Mutational analysis of a minibinder against a Photobacterium leiognathi GOLD domain

The target was a GOLD domain-containing protein from Photobacterium leiognathi, possibly a single domain of it. Its site consisted mainly of strands and adjoining loops, and the minibinder was a helical chain of 71 residues. All structures and effects on binding were computed estimates, and none was measured.

Target sequence: MKNIILLIFMFISSMNISFADSLNKKVKMQTYEGYHRESCFHAKENDKLHVLFHSPHQIGFGIHWHTGGVYNTKTHNLVPYQEYYDSQEHSYSVTIPEDSTYCFDFTNLNEIKKVSSFEISLSYTLNQPKNSD

Starting binder sequence: MYVKKLKEFAKEMKGKPAEEVVKEFKKRFPGGSPIFFLRQLEKMKDIFSPKEMEDLKKAFKEYAIELELQN

Predicted complex (target, then binder):
């Protein structure tokens, strides 16, 4: 029983994109320096966000949201902003702090030649609390 | 390298009115993100006076909101 469950878990981890396919996205990036793309979602306080992404090229990554009105808007980072110079898969897990619209954001850090575009694989799950009292 | 270009741009803009900096940012970095630039500004606190930093942050936050309202 436990060995079968562990094997299923390891198999799922090897196919992580397939398991998160309900919120799977391909983020198409232009190859010029500074190209920026956002993908936004609505979330409620205490939702559990799990994110997995991969980029074949160097990118800046963040998740941000805004509070306040037009004249006193504040921008917050949900996760520590990071610049990735590798091509590894990266992941984040975080609890949503308040009801809002949140945006994944990606920035191309270098000009890339020989191709006209590239894709970032983005998978995320947003789990609502089961007993939302 | 984009980050280095943004840092050199910020140094060049030192002392200019924040609204002029936004205009020049749009011109030099078409499609560039004000959110990304704001993050780079946080790494440059020792370059700008507190007043310059406040004005720049306000102007680029306003630009960021403008872009989000345009979809």
């Amino acid at each position: 029983m436990k060995n079968i469950i562990l094997l299923i878990f390891m198999f799922i981890s090897s196919m992580n994109i397939s398991f998160a396919d309900s919120l799977n996205k391909k983020v198409k990036m232009q190859t010029y320096e500074g190209y920026h793309r956002e993908s936004c979602f609505h979330a409620k306080e205490n939702d559990k966000l799990h994110v997995l992404f991969h980029s074949p090229h160097q990118i800046g990554f963040g998740i941000h949201w805004h509070t306040g009105g037009v004249y006193n808007t504040k921008t917050h980072n949900l996760v520590p902003y990071q610049e990735y110079y590798d091509s590894q898969e990266h992941s984040y897990s975080v609890t949503i702090p308040e009801d809002s619209t949140y945006c994944f954001d990606f920035t191309n850090l270098n000009e890339i030649k020989k191709v006209s575009s590239f894709e970032i694989s983005l998978s995320y799950t947003l789990n609502q609390p089961k007993n939302s009292d | 390298m984009y980050v280095k270009k943004l840092k050199e741009f910020a140094k060049e803009m030192k002392g200019k009115p924040a609204e002029e900096v936004v205009k020049e940012f749009k011109k030099r970095f078409p499609g560039g993100s004000p959110i990304f630039f704001l993050r780079q500004l946080e790494k440059m606190k020792d370059i700008f006076s507190p007043k310059e930093m406040e004005d720049l942050k306000k102007a680029f936050k306003e630009y960021a909101i403008e872009l989000e309202l345009q979809n």

Below, a letter with a number denotes a target residue, while binder residues are given by position. Initially, the binder's N-terminus lay against E33 and L109, its third helix reached H64, Y81 and D105, and its fourth met H66 and T73. Each round mutated the best design so far, called the parent sequence.

Round 1 introduced E to Y at position 42, K to Q at position 61 and L to H at position 67. Only the lysine had touched the target, grazing T73. Taken as a set, the mutations appeared to favor predicted binding, and the variant became the parent sequence. The glutamine lay along T73, K74 and T75, perhaps because a neutral amide sits more easily beside K74. The histidine brushed H36, the tyrosine made no lasting contact, and positions 40 and 43 released E83.

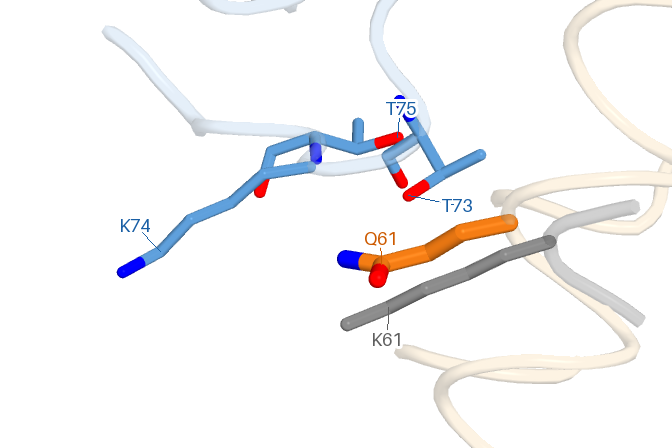
K to Q at position 61 near T73, K74 and T75, with the old side chain gray, the new one orange and target residues blue. Throughout, dashed lines are the polar contacts of just the one model drawn; the text counts only contacts that most of the models share.

Round 2 made E to A at position 62, I to E at position 65 and E to D at position 68, all in the fourth helix. Position 62 had been free, the isoleucine had rested on H66 and T73, and position 68 had hydrogen-bonded to H64 and H66 near the like-charged E38. Modelled binding was weaker than that of the parent sequence. No new residue held the target, probably because position 65 lost its nonpolar surface and aspartate fell short of the histidines.

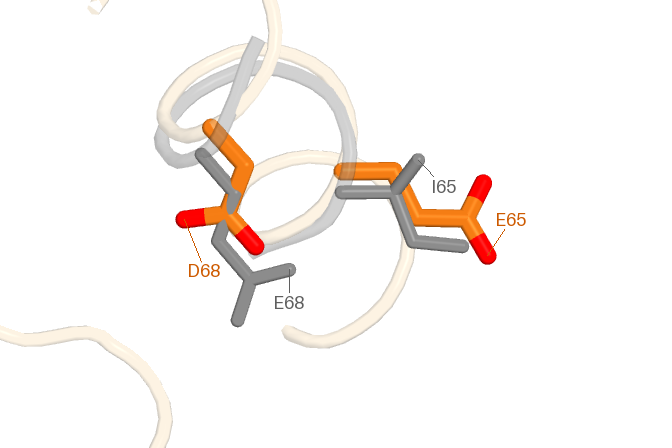
E to D at position 68 and I to E at position 65, with the old binder overlaid on the new pose and no target residue near enough to draw.

In round 3, the binder was changed by M to S at position 1, I to L at position 35 and F to Y at position 36. The methionine's backbone had bonded to E33, the isoleucine had touched H64 and T75, and the phenylalanine had met Y81, T107 and L109. What followed was a large predicted enhancement, and all three were carried forward. The binder repositioned, with the serine and leucine keeping the earlier contacts. The tyrosine lay against G60, T107 and L109 and hydrogen-bonded to D86, as did the glutamine at position 40. Its hydroxyl plausibly anchored the new arrangement, although it was not tested alone.

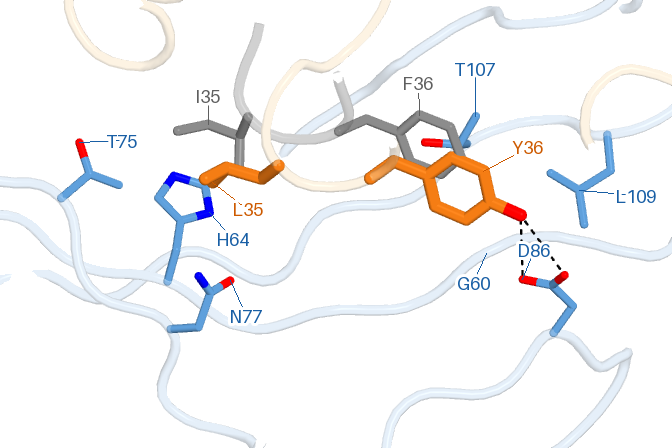
F to Y at position 36 and I to L at position 35, among G60, H64, T75, D86, T107 and L109.

Round 4 tried S to Q at position 33, a loop residue adjoining H36, and L to N at position 35, which had covered H64 and T75. With these introduced, the computed verdict was severe impairment. The binder could not be placed reliably, so no new contacts could be read. An amide may have been a poor substitute for the leucine's nonpolar surface.

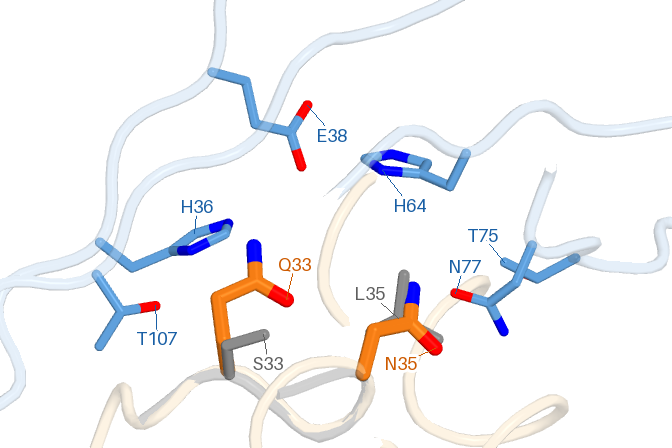
S to Q at position 33 and L to N at position 35, overlaid on the parent pose near H36, H64 and T75.

Round 5 combined S to Y at position 33, L to Y at position 38 and H to L at position 67. The serine had contacted H36, while the leucine and histidine had only skimmed Y81 and H36, respectively. Together, the mutations appeared to disfavor predicted binding strongly. The placement was uncertain, though both substitutions at position 33 suggested limited room beside H36.

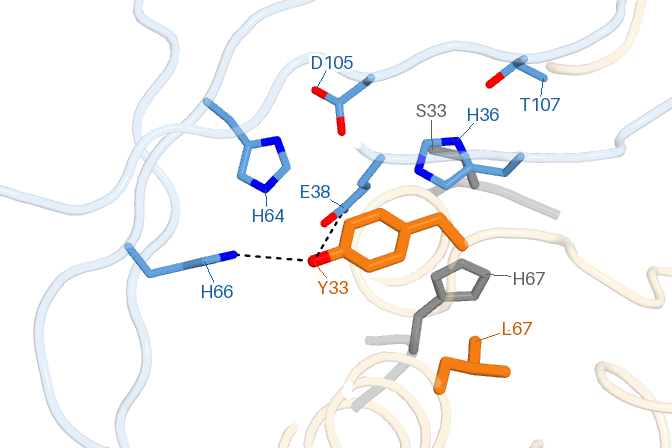
S to Y at position 33 and H to L at position 67, with H36, E38, H64 and H66.

Round 6 assessed R to L at position 39 with I to Q at position 65. The arginine had formed a salt bridge with D105, hydrogen-bonded to N77 and lain against Y81 and Y84, and the isoleucine had touched T73 and K74. Expected binding was far weaker than the parent's. Leucine retained both tyrosines, and glutamine retained only T73. Losing the arginine's polar interactions, which leucine cannot make, was a likely cause.

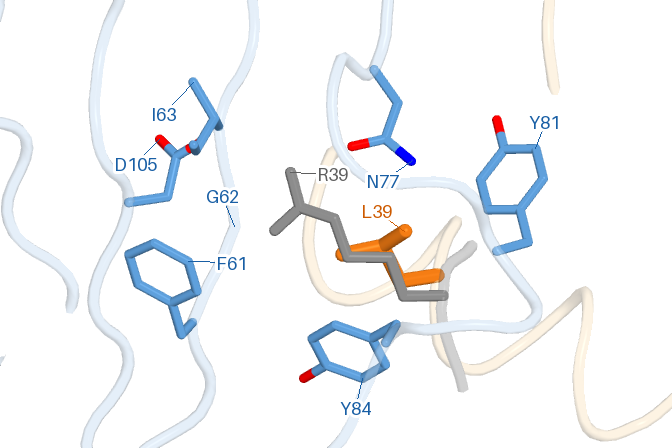
R to L at position 39, with N77, Y81, Y84 and D105.

Round 7 changed the binder by S to T at position 1, whose backbone had bonded to E33, and E to M at position 68, which had bonded to H64 and H66. A large predicted impairment followed, with no dependable binding mode. Methionine removed the like charge near E38 but presumably could not replace the hydrogen bonds.

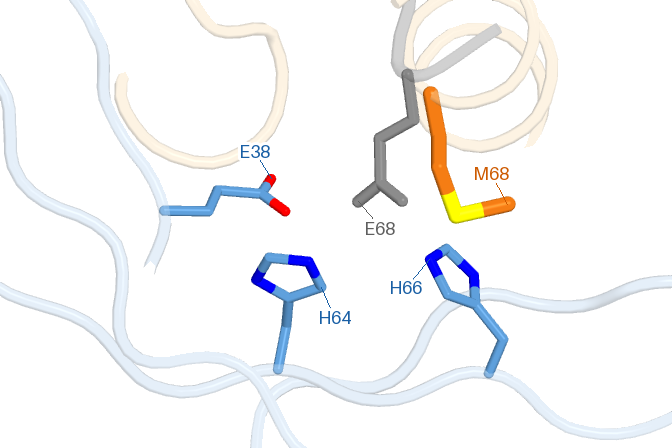
E to M at position 68, overlaid on the parent pose near E38, H64 and H66.

Round 8 brought K to A at position 5, L to F at position 38 and A to I at position 64. The lysine had paired with E33, the leucine had grazed Y81, and the alanine had rested on T75. The modelled verdict was a steep decline in binding. The complex was unresolved, but alanine could not keep the salt bridge, and isoleucine may have crowded T75.

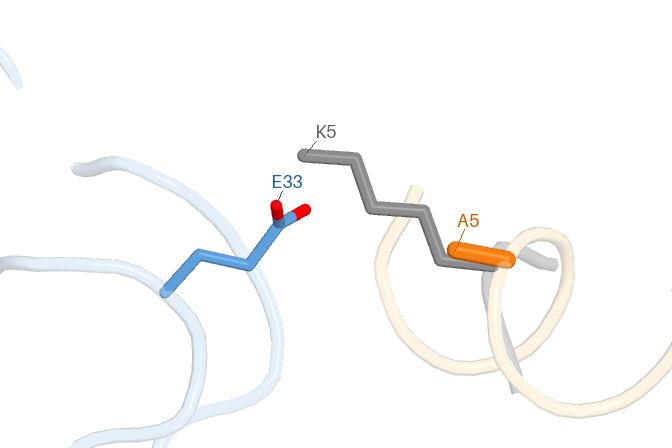
K to A at position 5, overlaid on the parent pose beside E33.

Round 9 paired Q to L at position 40, previously hydrogen-bonded to D86, with A to Y at position 64, previously against T75. The pair appeared highly unfavorable to predicted binding. No trustworthy pose emerged, and either the missing hydrogen bond or a ring in the alanine's space could have been responsible.

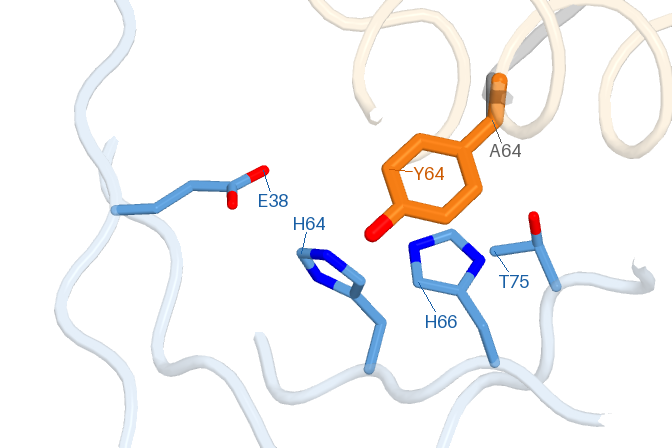
A to Y at position 64, overlaid on the parent pose near H64, H66 and T75.

Round 10 examined Y to N at position 2, R to Q at position 39 and K to A at position 57. The first-helix tyrosine had spanned E33, G34, T107 and L109, the arginine had engaged N77 and D105, and the lysine had brushed Y81. Computed binding fell far below the parent's, and the orientation was indeterminate. Removing both a broad aromatic surface and a salt bridge probably weakened separate anchors.

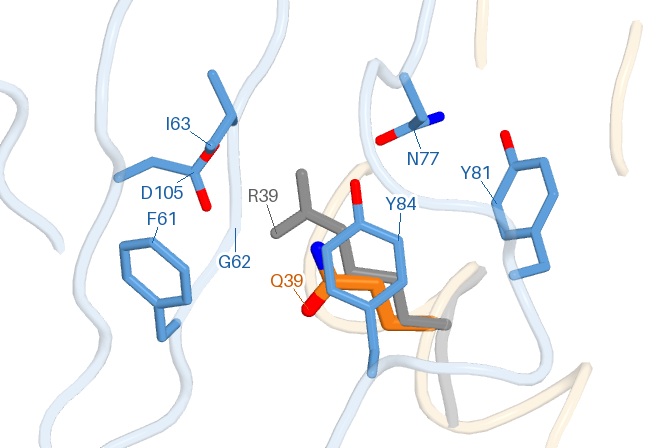
R to Q at position 39, overlaid on the parent pose near N77, Y81, Y84 and D105.

In round 11, the changes were Y to I at position 2, which had lain across G34, T107 and L109, and L to S at position 35, which had met H64 and T75. The predicted consequence was a major loss of binding, without a credible pose. Both smaller side chains presumably covered less of the target.

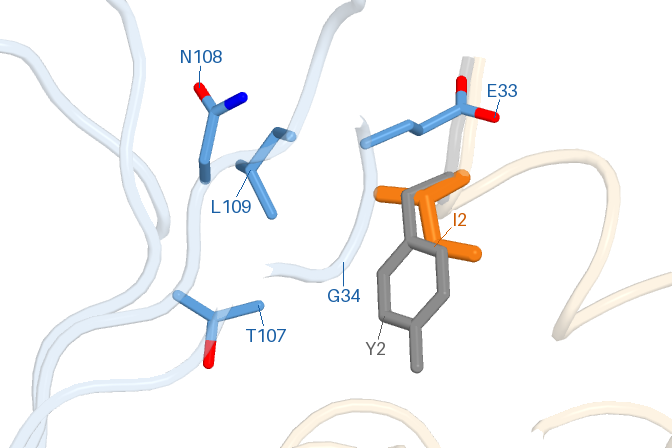
Y to I at position 2, overlaid on the parent pose near E33, G34, T107 and L109.

Round 12 altered the third helix with L to Y at position 35, L to P at position 38 and K to Y at position 43. The leucines had touched H64 and T75 and, faintly, Y81, while the lysine had bonded to the backbone of Y84. The computed verdict was again severe impairment. No placement was convincing, and proline may have disrupted this central helix.

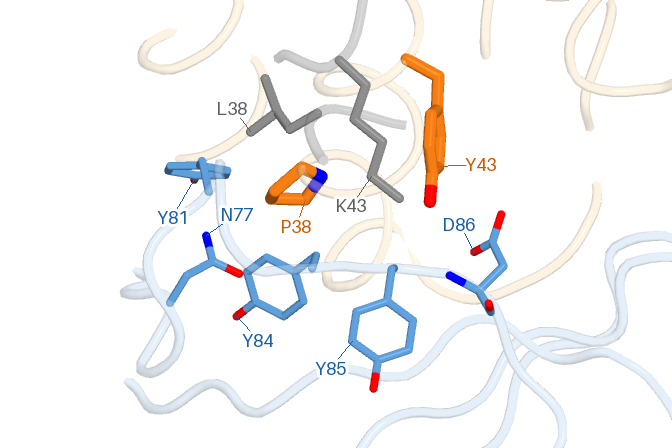
K to Y at position 43 and L to P at position 38, overlaid on the parent pose near Y81, Y84 and D86.

Round 13 made Y to F at position 36, where the tyrosine had bonded to D86, and Y to E at position 42, where the ring had come to rest on Y81. These reversions appeared to disfavor predicted binding greatly. The binder moved, the phenylalanine contacted only Y81, and the glutamate was disengaged. This supported a role for the hydroxyl at position 36, although the lost ring at position 42 may also have mattered.

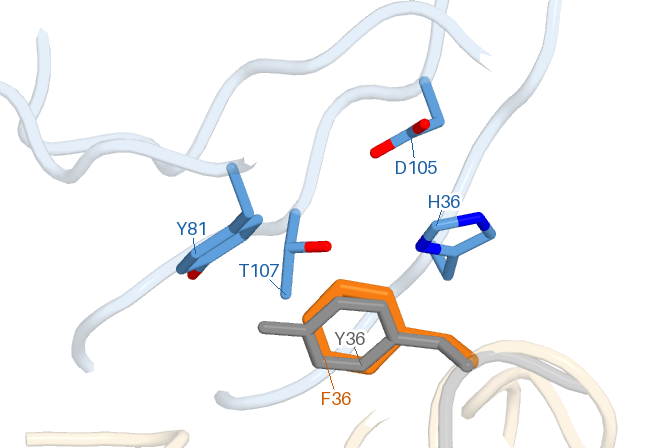
Y to F at position 36 near H36, Y81, D105 and T107, with the old binder overlaid on the new pose.

Round 14 joined R to L at position 39, the partner of N77 and D105, with K to R at position 43, the partner of the Y84 backbone. Modelled binding was much weaker than the parent's. Leucine again kept only Y81 and Y84, and the new arginine merely skimmed Y84 and D86. A nearby positive charge apparently could not replace the lost polar bonds.

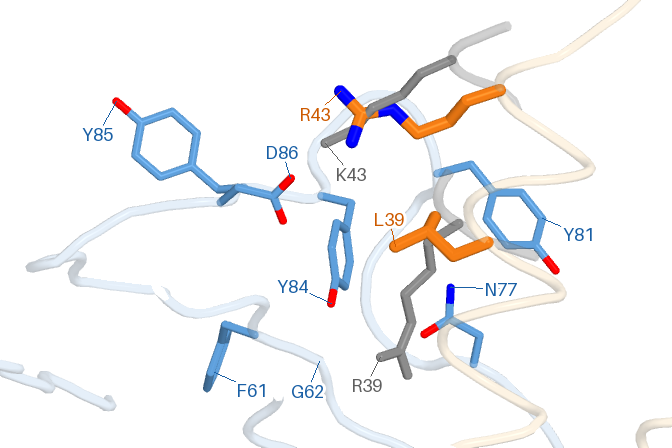
R to L at position 39 and K to R at position 43, with N77, Y81, Y84 and D86.

Round 15 changed the binder by L to F at position 38, at the edge of Y81, and A to P at position 64, against T75. Predicted binding was impaired. The phenylalanine still grazed Y81, but the proline left T75, and the displaced binder lost contacts at positions 40 and 65. Distortion of the fourth helix seemed the likelier explanation.

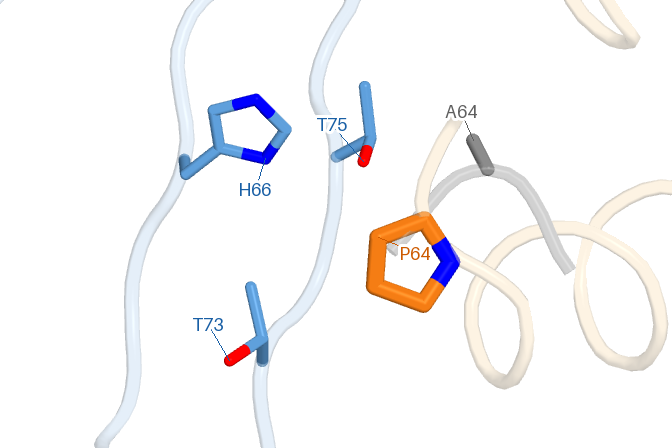
A to P at position 64, with H66, T73 and T75.

Round 16 introduced G to L at position 31, a loop residue without lasting contact, and E to K at position 68, which had bonded to H64 and H66 near E38. The computed verdict was improvement, and the variant became the parent sequence. The lysine formed a salt bridge with E38 and kept a hydrogen bond to H64, probably turning repulsion into attraction. The leucine's backbone bonded to H36, so the credit may have been shared.

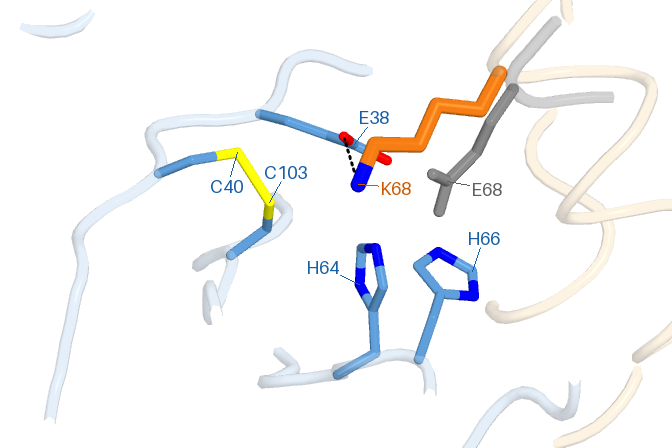
E to K at position 68, with E38, H64 and H66.

Round 17 tested R to L at position 39, still bound to N77 and D105, with A to Q at position 64, now only just reaching T75. The combination appeared strongly adverse to predicted binding. Its geometry was uncertain, but the result matched every earlier removal of this arginine.

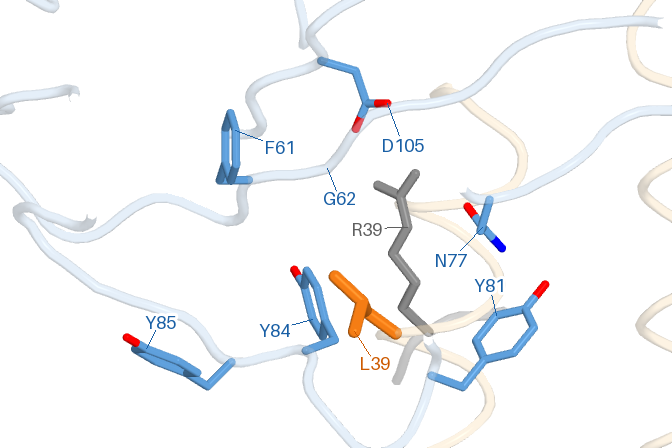
R to L at position 39, overlaid on the parent pose near N77, Y81, Y84 and D105.

Round 18 assessed L to Y at position 35, L to E at position 38 and Y to R at position 42. The first had contacted H64 and T75, and the others had met Y81, position 38 only lightly. Expected binding was far below the parent's, with no reliable arrangement. Tyrosine may have overfilled position 35, while charged residues perhaps suited the Y81 ring poorly.

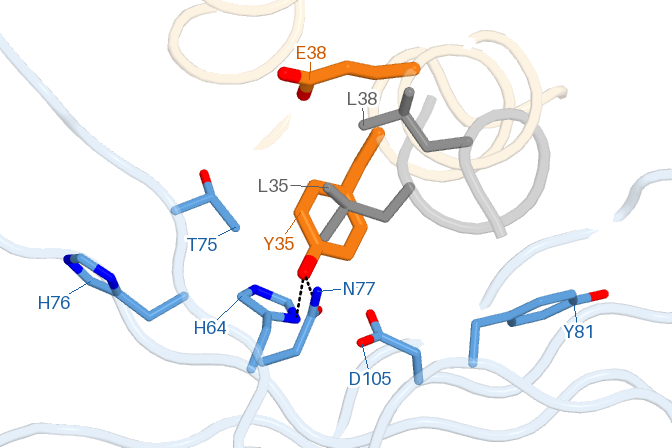
L to Y at position 35 and L to E at position 38, with H64, T75 and Y81.

The best design came from round 16 and retained the mutations of rounds 1 and 3. Its interface was confidently modelled, and its predicted binding far exceeded that of the start.

Final binder sequence: SYVKKLKEFAKEMKGKPAEEVVKEFKKRFPLGSPLYFLRQLYKMKDIFSPKEMEDLKKAFQEYAIEHKLQN

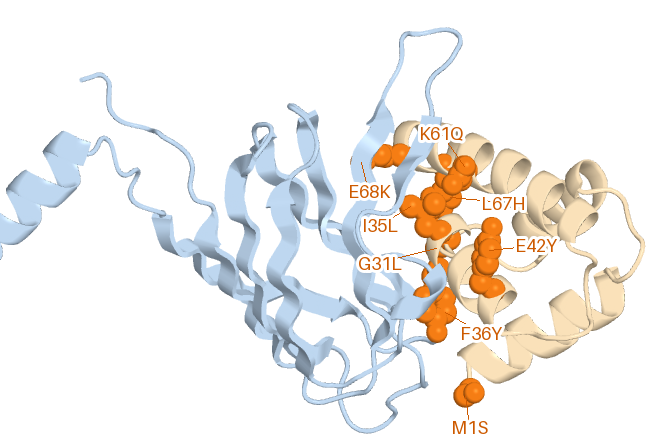
The final complex, with the target pale blue, the binder pale orange and side chains differing from the start as orange spheres.

Because mutations always came in groups, individual preferences remained inferences. The predictions favored a third helix with a medium aliphatic residue at position 35 over H64 and T75, tyrosine at position 36 reaching D86, and arginine at position 39 engaging N77 and D105. Glutamine at position 40, tyrosine at position 42 and lysine at position 43 complemented D86, Y81 and Y84, respectively. At the N-terminus, they favored an aromatic residue at position 2 against L109 and lysine at position 5 beside E33. In the fourth helix, they favored glutamine at position 61, a nonpolar residue at position 65 and a long, positive hydrogen-bond donor at position 68 facing E38. They disfavored variants with larger residues at positions 33 or 64, polar or aromatic residues at position 35, proline in the contacting helices, or a neutral residue in place of the arginine at position 39.